Researcher: The target is a Streptomyces protein containing a bifunctional DNA primase/polymerase N-terminal domain.

Its sequence: MAHGTAPARKLSAVQPLEPEPGVLVHPASDRRLAVEHWLLSTEPRERHSQIRAEWNEYGVALLPLGTLFSAVRLPGALIQALAPSREPQDIDPFLEESLQGPVICDPRGSRYYALVPASVPRTWRQAVDDWRTHDVDCLGRDAYLGVPRVDAVEPRPNESYWSVPMPSAAMLCQPLQVARLIAAGAHRLAEIAEQADDMHARLRSAGVLLDPPPRPER

The starting nanobody: EVQLLESGGGLVQPGGSLRLSCAASGFTFNLYFMSWVRQAPGKGPEWVSGIFLLFNRTYYADSVQGRFTISRDNSKNTLYLQMNSLRAEDTAVYYCARDADRYSFRPGGTRDFDSRGQGTLVTVSS

Numbering runs sequentially along each chain. How does the binder sit?

Modeller: The structures and binding changes here are computed predictions, not laboratory measurements. The binder's CDR2 loop lies against target Y58 and the strand from V60 to L62. CDR3 pairs its backbone with target Y144 and G146, and forms salt bridges with target R73 and D137.

Researcher: Take L54V with D101E. Binder L54 rests on target Y58, while D101 bridges to target R73 and hydrogen-bonds to Y113.

Modeller: The modelled interface deteriorates, so the start remains the incumbent, our best so far. V54 keeps the Y58 contacts, and the longer E101 moves its salt bridge to target R111. These contacts don't explain the decline.

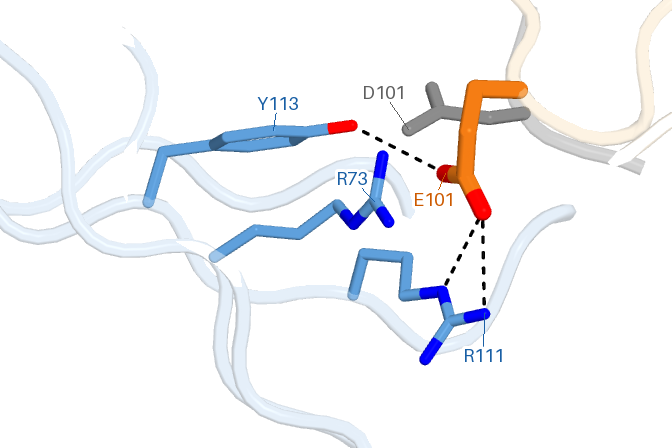
D101E beside target R73, R111 and Y113, with the old side chain gray, the new orange and target residues blue. Each close-up shows one of several predicted models, with close polar atoms joined by dashes; some don't hold up in repeat predictions, and the text doesn't count them.

Researcher: What about F52W with F105V? F52 touches target L62, and F105 pairs backbones with target Y144.

Modeller: This mutant's modelled interface deteriorates. Both contacts survive, so the cause is unclear; tryptophan may be too bulky, or valine too small.

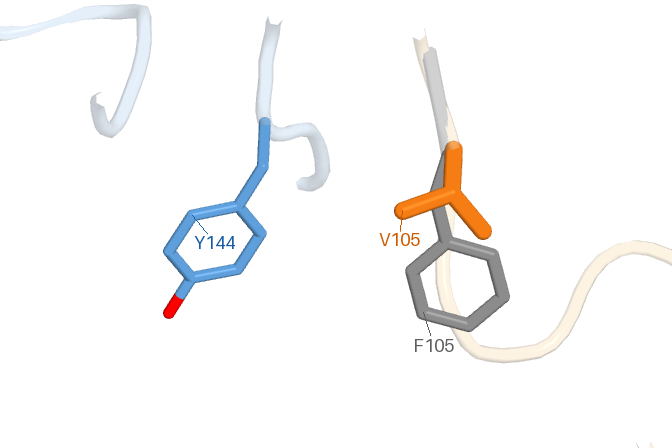
F105V beside target Y144.

Researcher: And F52Y with Y59R, where the old rings lie against target L62 and Y144 respectively?

Modeller: Again the modelled interface deteriorates. Y52 still meets L62, while R59 hydrogen-bonds to Y144. That bond may be a poor substitute for aromatic packing, though neither swap is isolated.

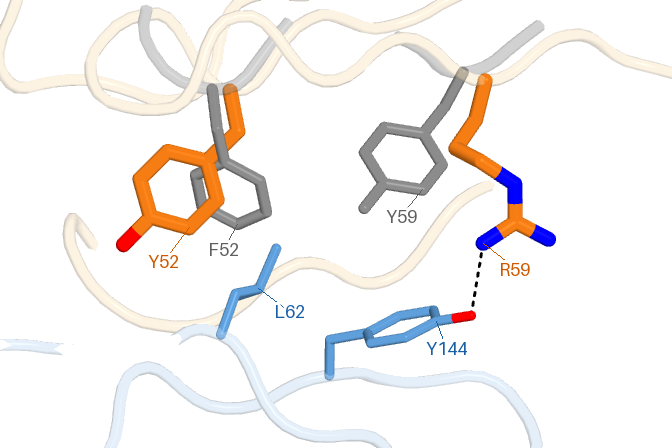
Y59R and F52Y with target L62 and Y144.

Researcher: Consider Y32W with F55L. Y32 hydrogen-bonds to target R108, and F55 nestles among target E54, Y58, V60, A61 and L62.

Modeller: The modelled interface holds about level, and the incumbent stays. W32 has no stable partner, and L55 keeps all but V60. The lost hydrogen bond appears dispensable here.

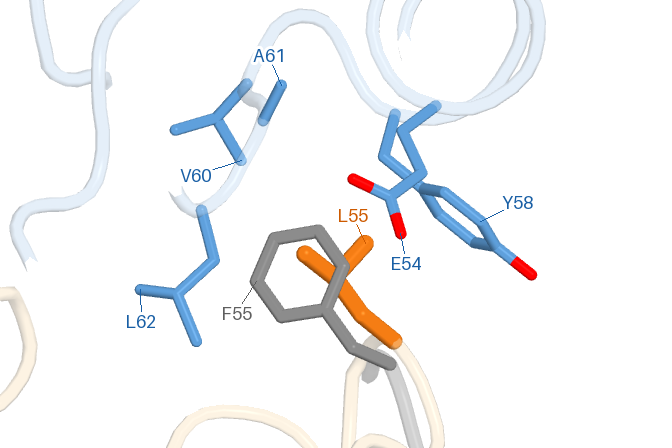
F55L among target E54, Y58, V60, A61 and L62.

Researcher: How about L31E with D101E? L31 has no lasting contact, and D101 engages target R73 and Y113.

Modeller: The modelled interface improves greatly, making this mutant the incumbent. E31 forms a salt bridge with target R108, and E101 bridges to both R73 and R111. Acids probably suit this arginine-rich surface. D101E also appeared in a losing pair, which hints that L31E matters, but neither swap stands alone.

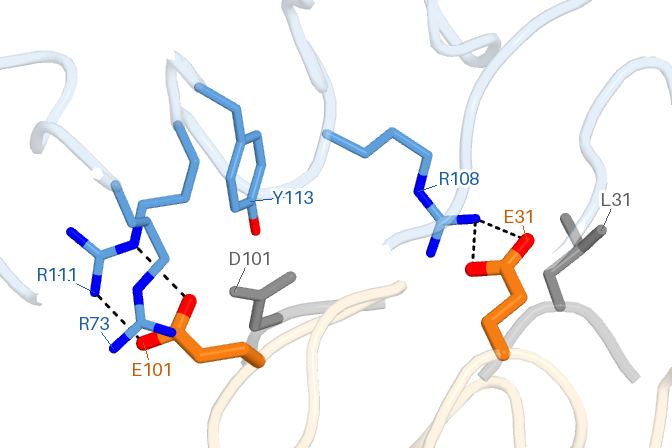
D101E and L31E with target R73, R108, R111 and Y113.

Researcher: From there, what do T28N and Y103F do? T28 now hydrogen-bonds to target R108, and Y103 touches target V60 and G146.

Modeller: They leave the modelled interface essentially unchanged and aren't kept. N28 lets go of R108. F103 loses V60 but retains the backbone bond to G146, suggesting the hydroxyl contributes little.

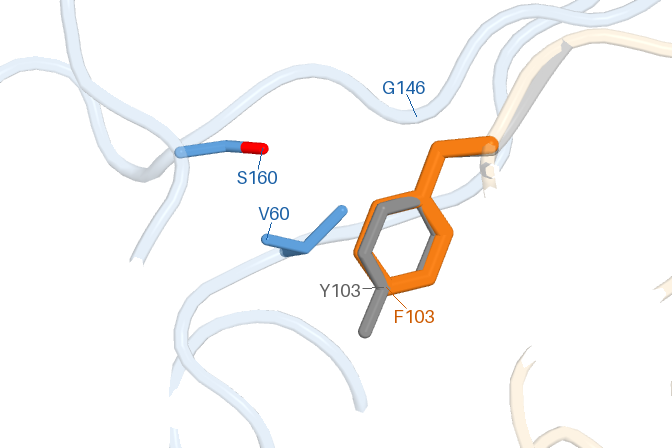
Y103F near target V60, G146 and S160.

Researcher: Next is L54V with F55I. Both old residues touch target Y58, and F55 also meets target E54, V60 and L62.

Modeller: With these, the modelled interface deteriorates. V54 loses its backbone hydrogen bond to Y58, and I55 no longer reaches V60. Side chains that branch close to the backbone may fit this loop poorly.

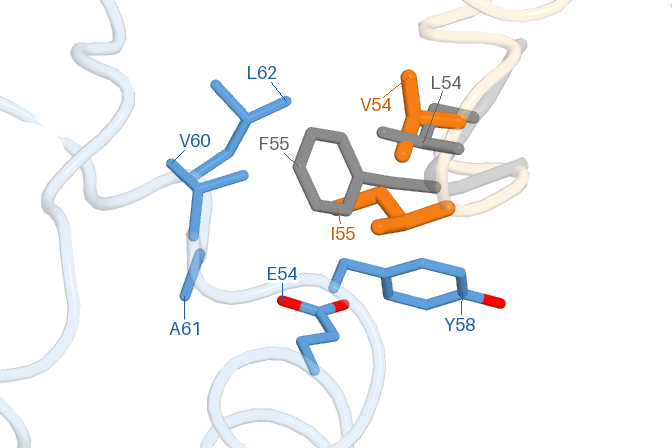
F55I and L54V with target E54, Y58, V60 and L62.

Researcher: Suppose Y103F comes with D99N. D99 has no steady partner on the target, while Y103 sits against target V60 and G146.

Modeller: The modelled interface improves, and both swaps join the incumbent. F103 keeps those contacts, N99 still has none, and binder R102 gains a hydrogen bond to the backbone of target N158. Removing a charge might help CDR3 settle, but the credit belongs to the pair.

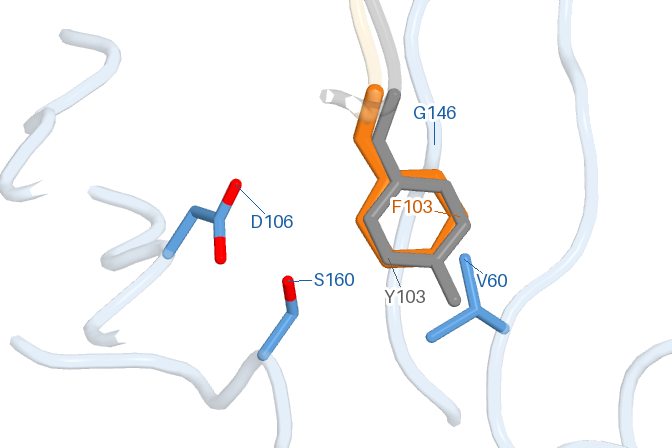
Y103F with target V60, D106, G146 and S160.

Researcher: What happens with Y59R and S104P? Y59 leans on target Y144, and S104 hydrogen-bonds to target Y113.

Modeller: The modelled interface deteriorates sharply. R59 again trades packing for a hydrogen bond. P104 touches target Y113 and L139 without hydrogen-bonding, and binder F103 loses its backbone bond to target G146. Proline lacks a hydroxyl and restricts the backbone, so it plausibly disturbs the pairing, though Y59R may contribute.

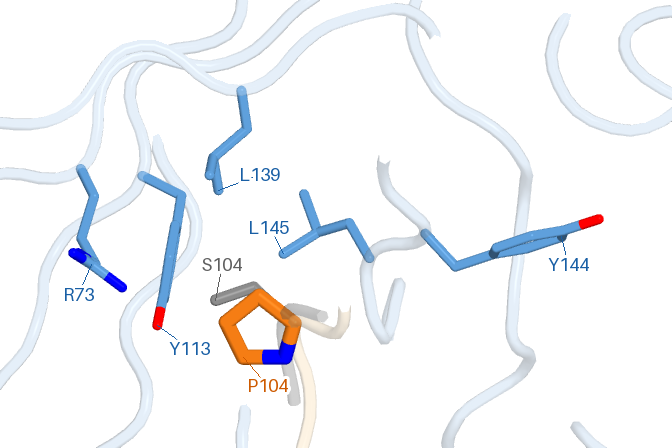
S104P near target Y113, L139 and Y144.

Researcher: And F52V with F105Y? Both phenylalanines touch target L62, and F105 also lies against target Y144.

Modeller: Here the modelled interface deteriorates. V52 still reaches L62, but Y105 keeps only its backbone bond to Y144. Binder R102 also loses its links to target D106 and N158. A smaller side chain and an added hydroxyl may cover this hydrophobic patch less well.

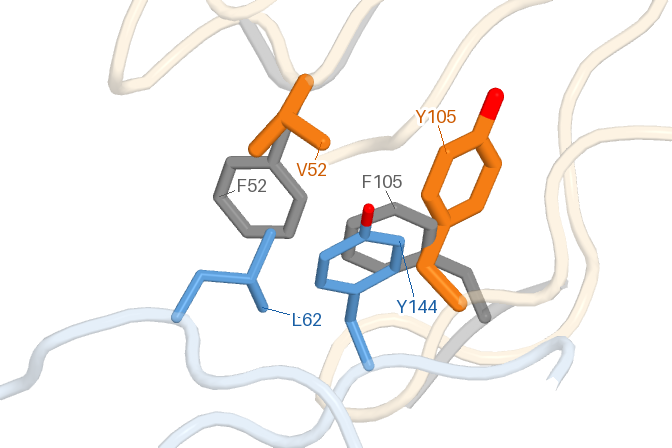
F105Y and F52V beside target L62 and Y144.

Researcher: Take E101Q with F103L. E101 bridges to target R73 and R111, and F103 contacts target V60 and G146.

Modeller: Little changes in the modelled interface overall, so the incumbent stands. Q101 hydrogen-bonds to both arginines. L103 keeps the G146 backbone bond and exchanges V60 for target D106, Y113 and S160. These contacts may offset the lost salt bridges.

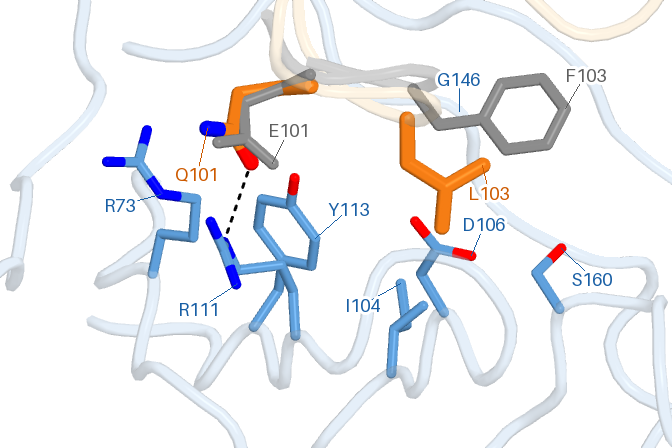
F103L and E101Q with target R73, D106, R111, Y113, G146 and S160.

Researcher: What of R57Q with S104M? R57, though near target R47, bridges to target E54 and bonds to the L62 backbone. S104 bonds to target Y113.

Modeller: That mutant's modelled interface deteriorates badly. Q57 only grazes target R47 and Q50, and M104 leaves Y113 for target L139. Losing both polar anchors is the likely cause, with their shares unknown.

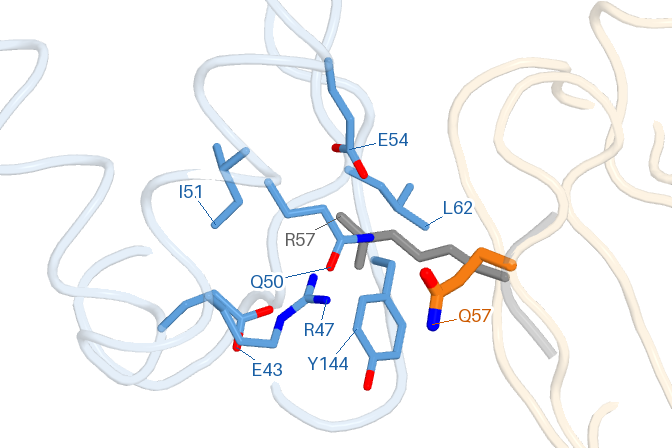
R57Q among target R47, Q50, E54 and L62.

Researcher: How do F55L and Y59L fare? F55 covers target E54, Y58 and V60 through L62, and Y59 meets target Y144.

Modeller: The modelled interface deteriorates. L55 loses E54, L59 still touches Y144, and binder L54 stops packing against target Y58. F55L was tolerated earlier, so suspicion falls on losing the ring at 59, although the background and partner swap differed.

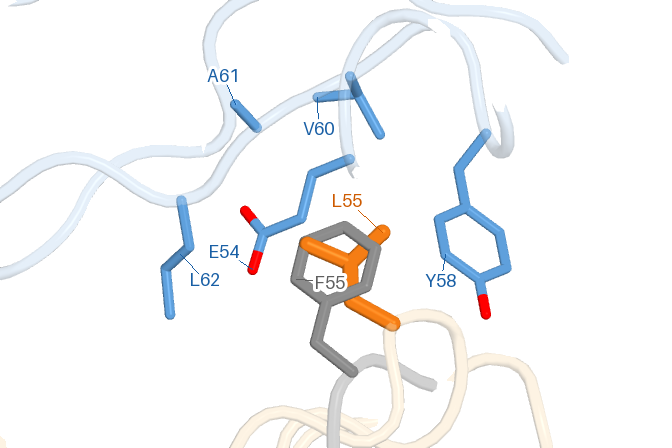
F55L against target E54, Y58, V60, A61 and L62.

Researcher: And R102K with F103T? R102 bridges to target D106, bonds to N158 and lies against R108. F103 touches target V60 and G146.

Modeller: The modelled interface comes out about even, and neither swap is kept. K102 retains only the R108 packing, and binder E31 loses its salt bridge. T103 preserves the backbone pairing and hydrogen-bonds to D106 and R108, perhaps compensating.

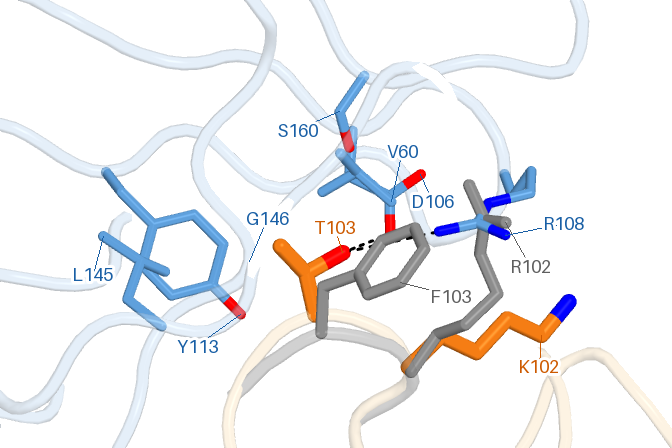
F103T and R102K with target V60, D106, R108, Y113 and G146.

Researcher: Which design is best overall?

Modeller: The incumbent carrying L31E, D99N, D101E and Y103F. Its modelled interface improves greatly on the start and is predicted with confidence.

Its sequence: EVQLLESGGGLVQPGGSLRLSCAASGFTFNEYFMSWVRQAPGKGPEWVSGIFLLFNRTYYADSVQGRFTISRDNSKNTLYLQMNSLRAEDTAVYYCARNAERFSFRPGGTRDFDSRGQGTLVTVSS

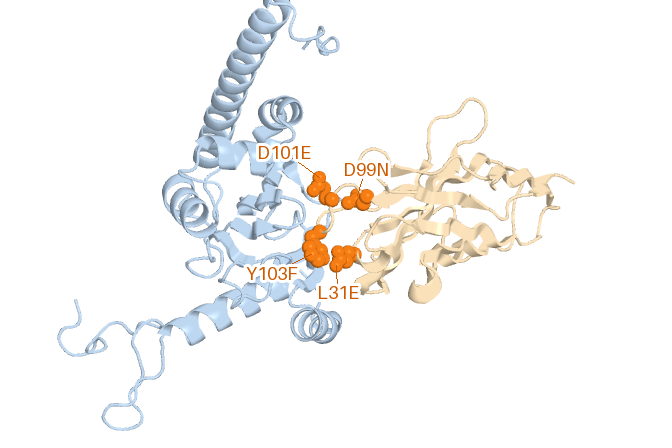
The final complex, with the target pale blue, the binder pale orange and side chains that differ from the start as orange spheres.

Researcher: So what does this target want from a binder?

Modeller: The predictions favor glutamates at binder 31 and 101, facing target R108, R73 and R111, though glutamine at 101 is tolerated in one pairing. They favor keeping binder F52, L54, F55, Y59 and F105 over the hydrophobic surface around target Y58, L62 and Y144. They also favor arginine at 57 for target E54, serine at 104 for target Y113, and N99 together with F103.

Binder 103 accepts varied side chains, all preserving its backbone bond to target G146. Binder R106 bridges to target D137 and D142, but is never varied.

Avoid proline or methionine at 104, glutamine at 57, valine at 54, and replacing the rings at 52, 59 or 105. Each of these warnings rests on paired swaps, so it applies most firmly to the combinations described.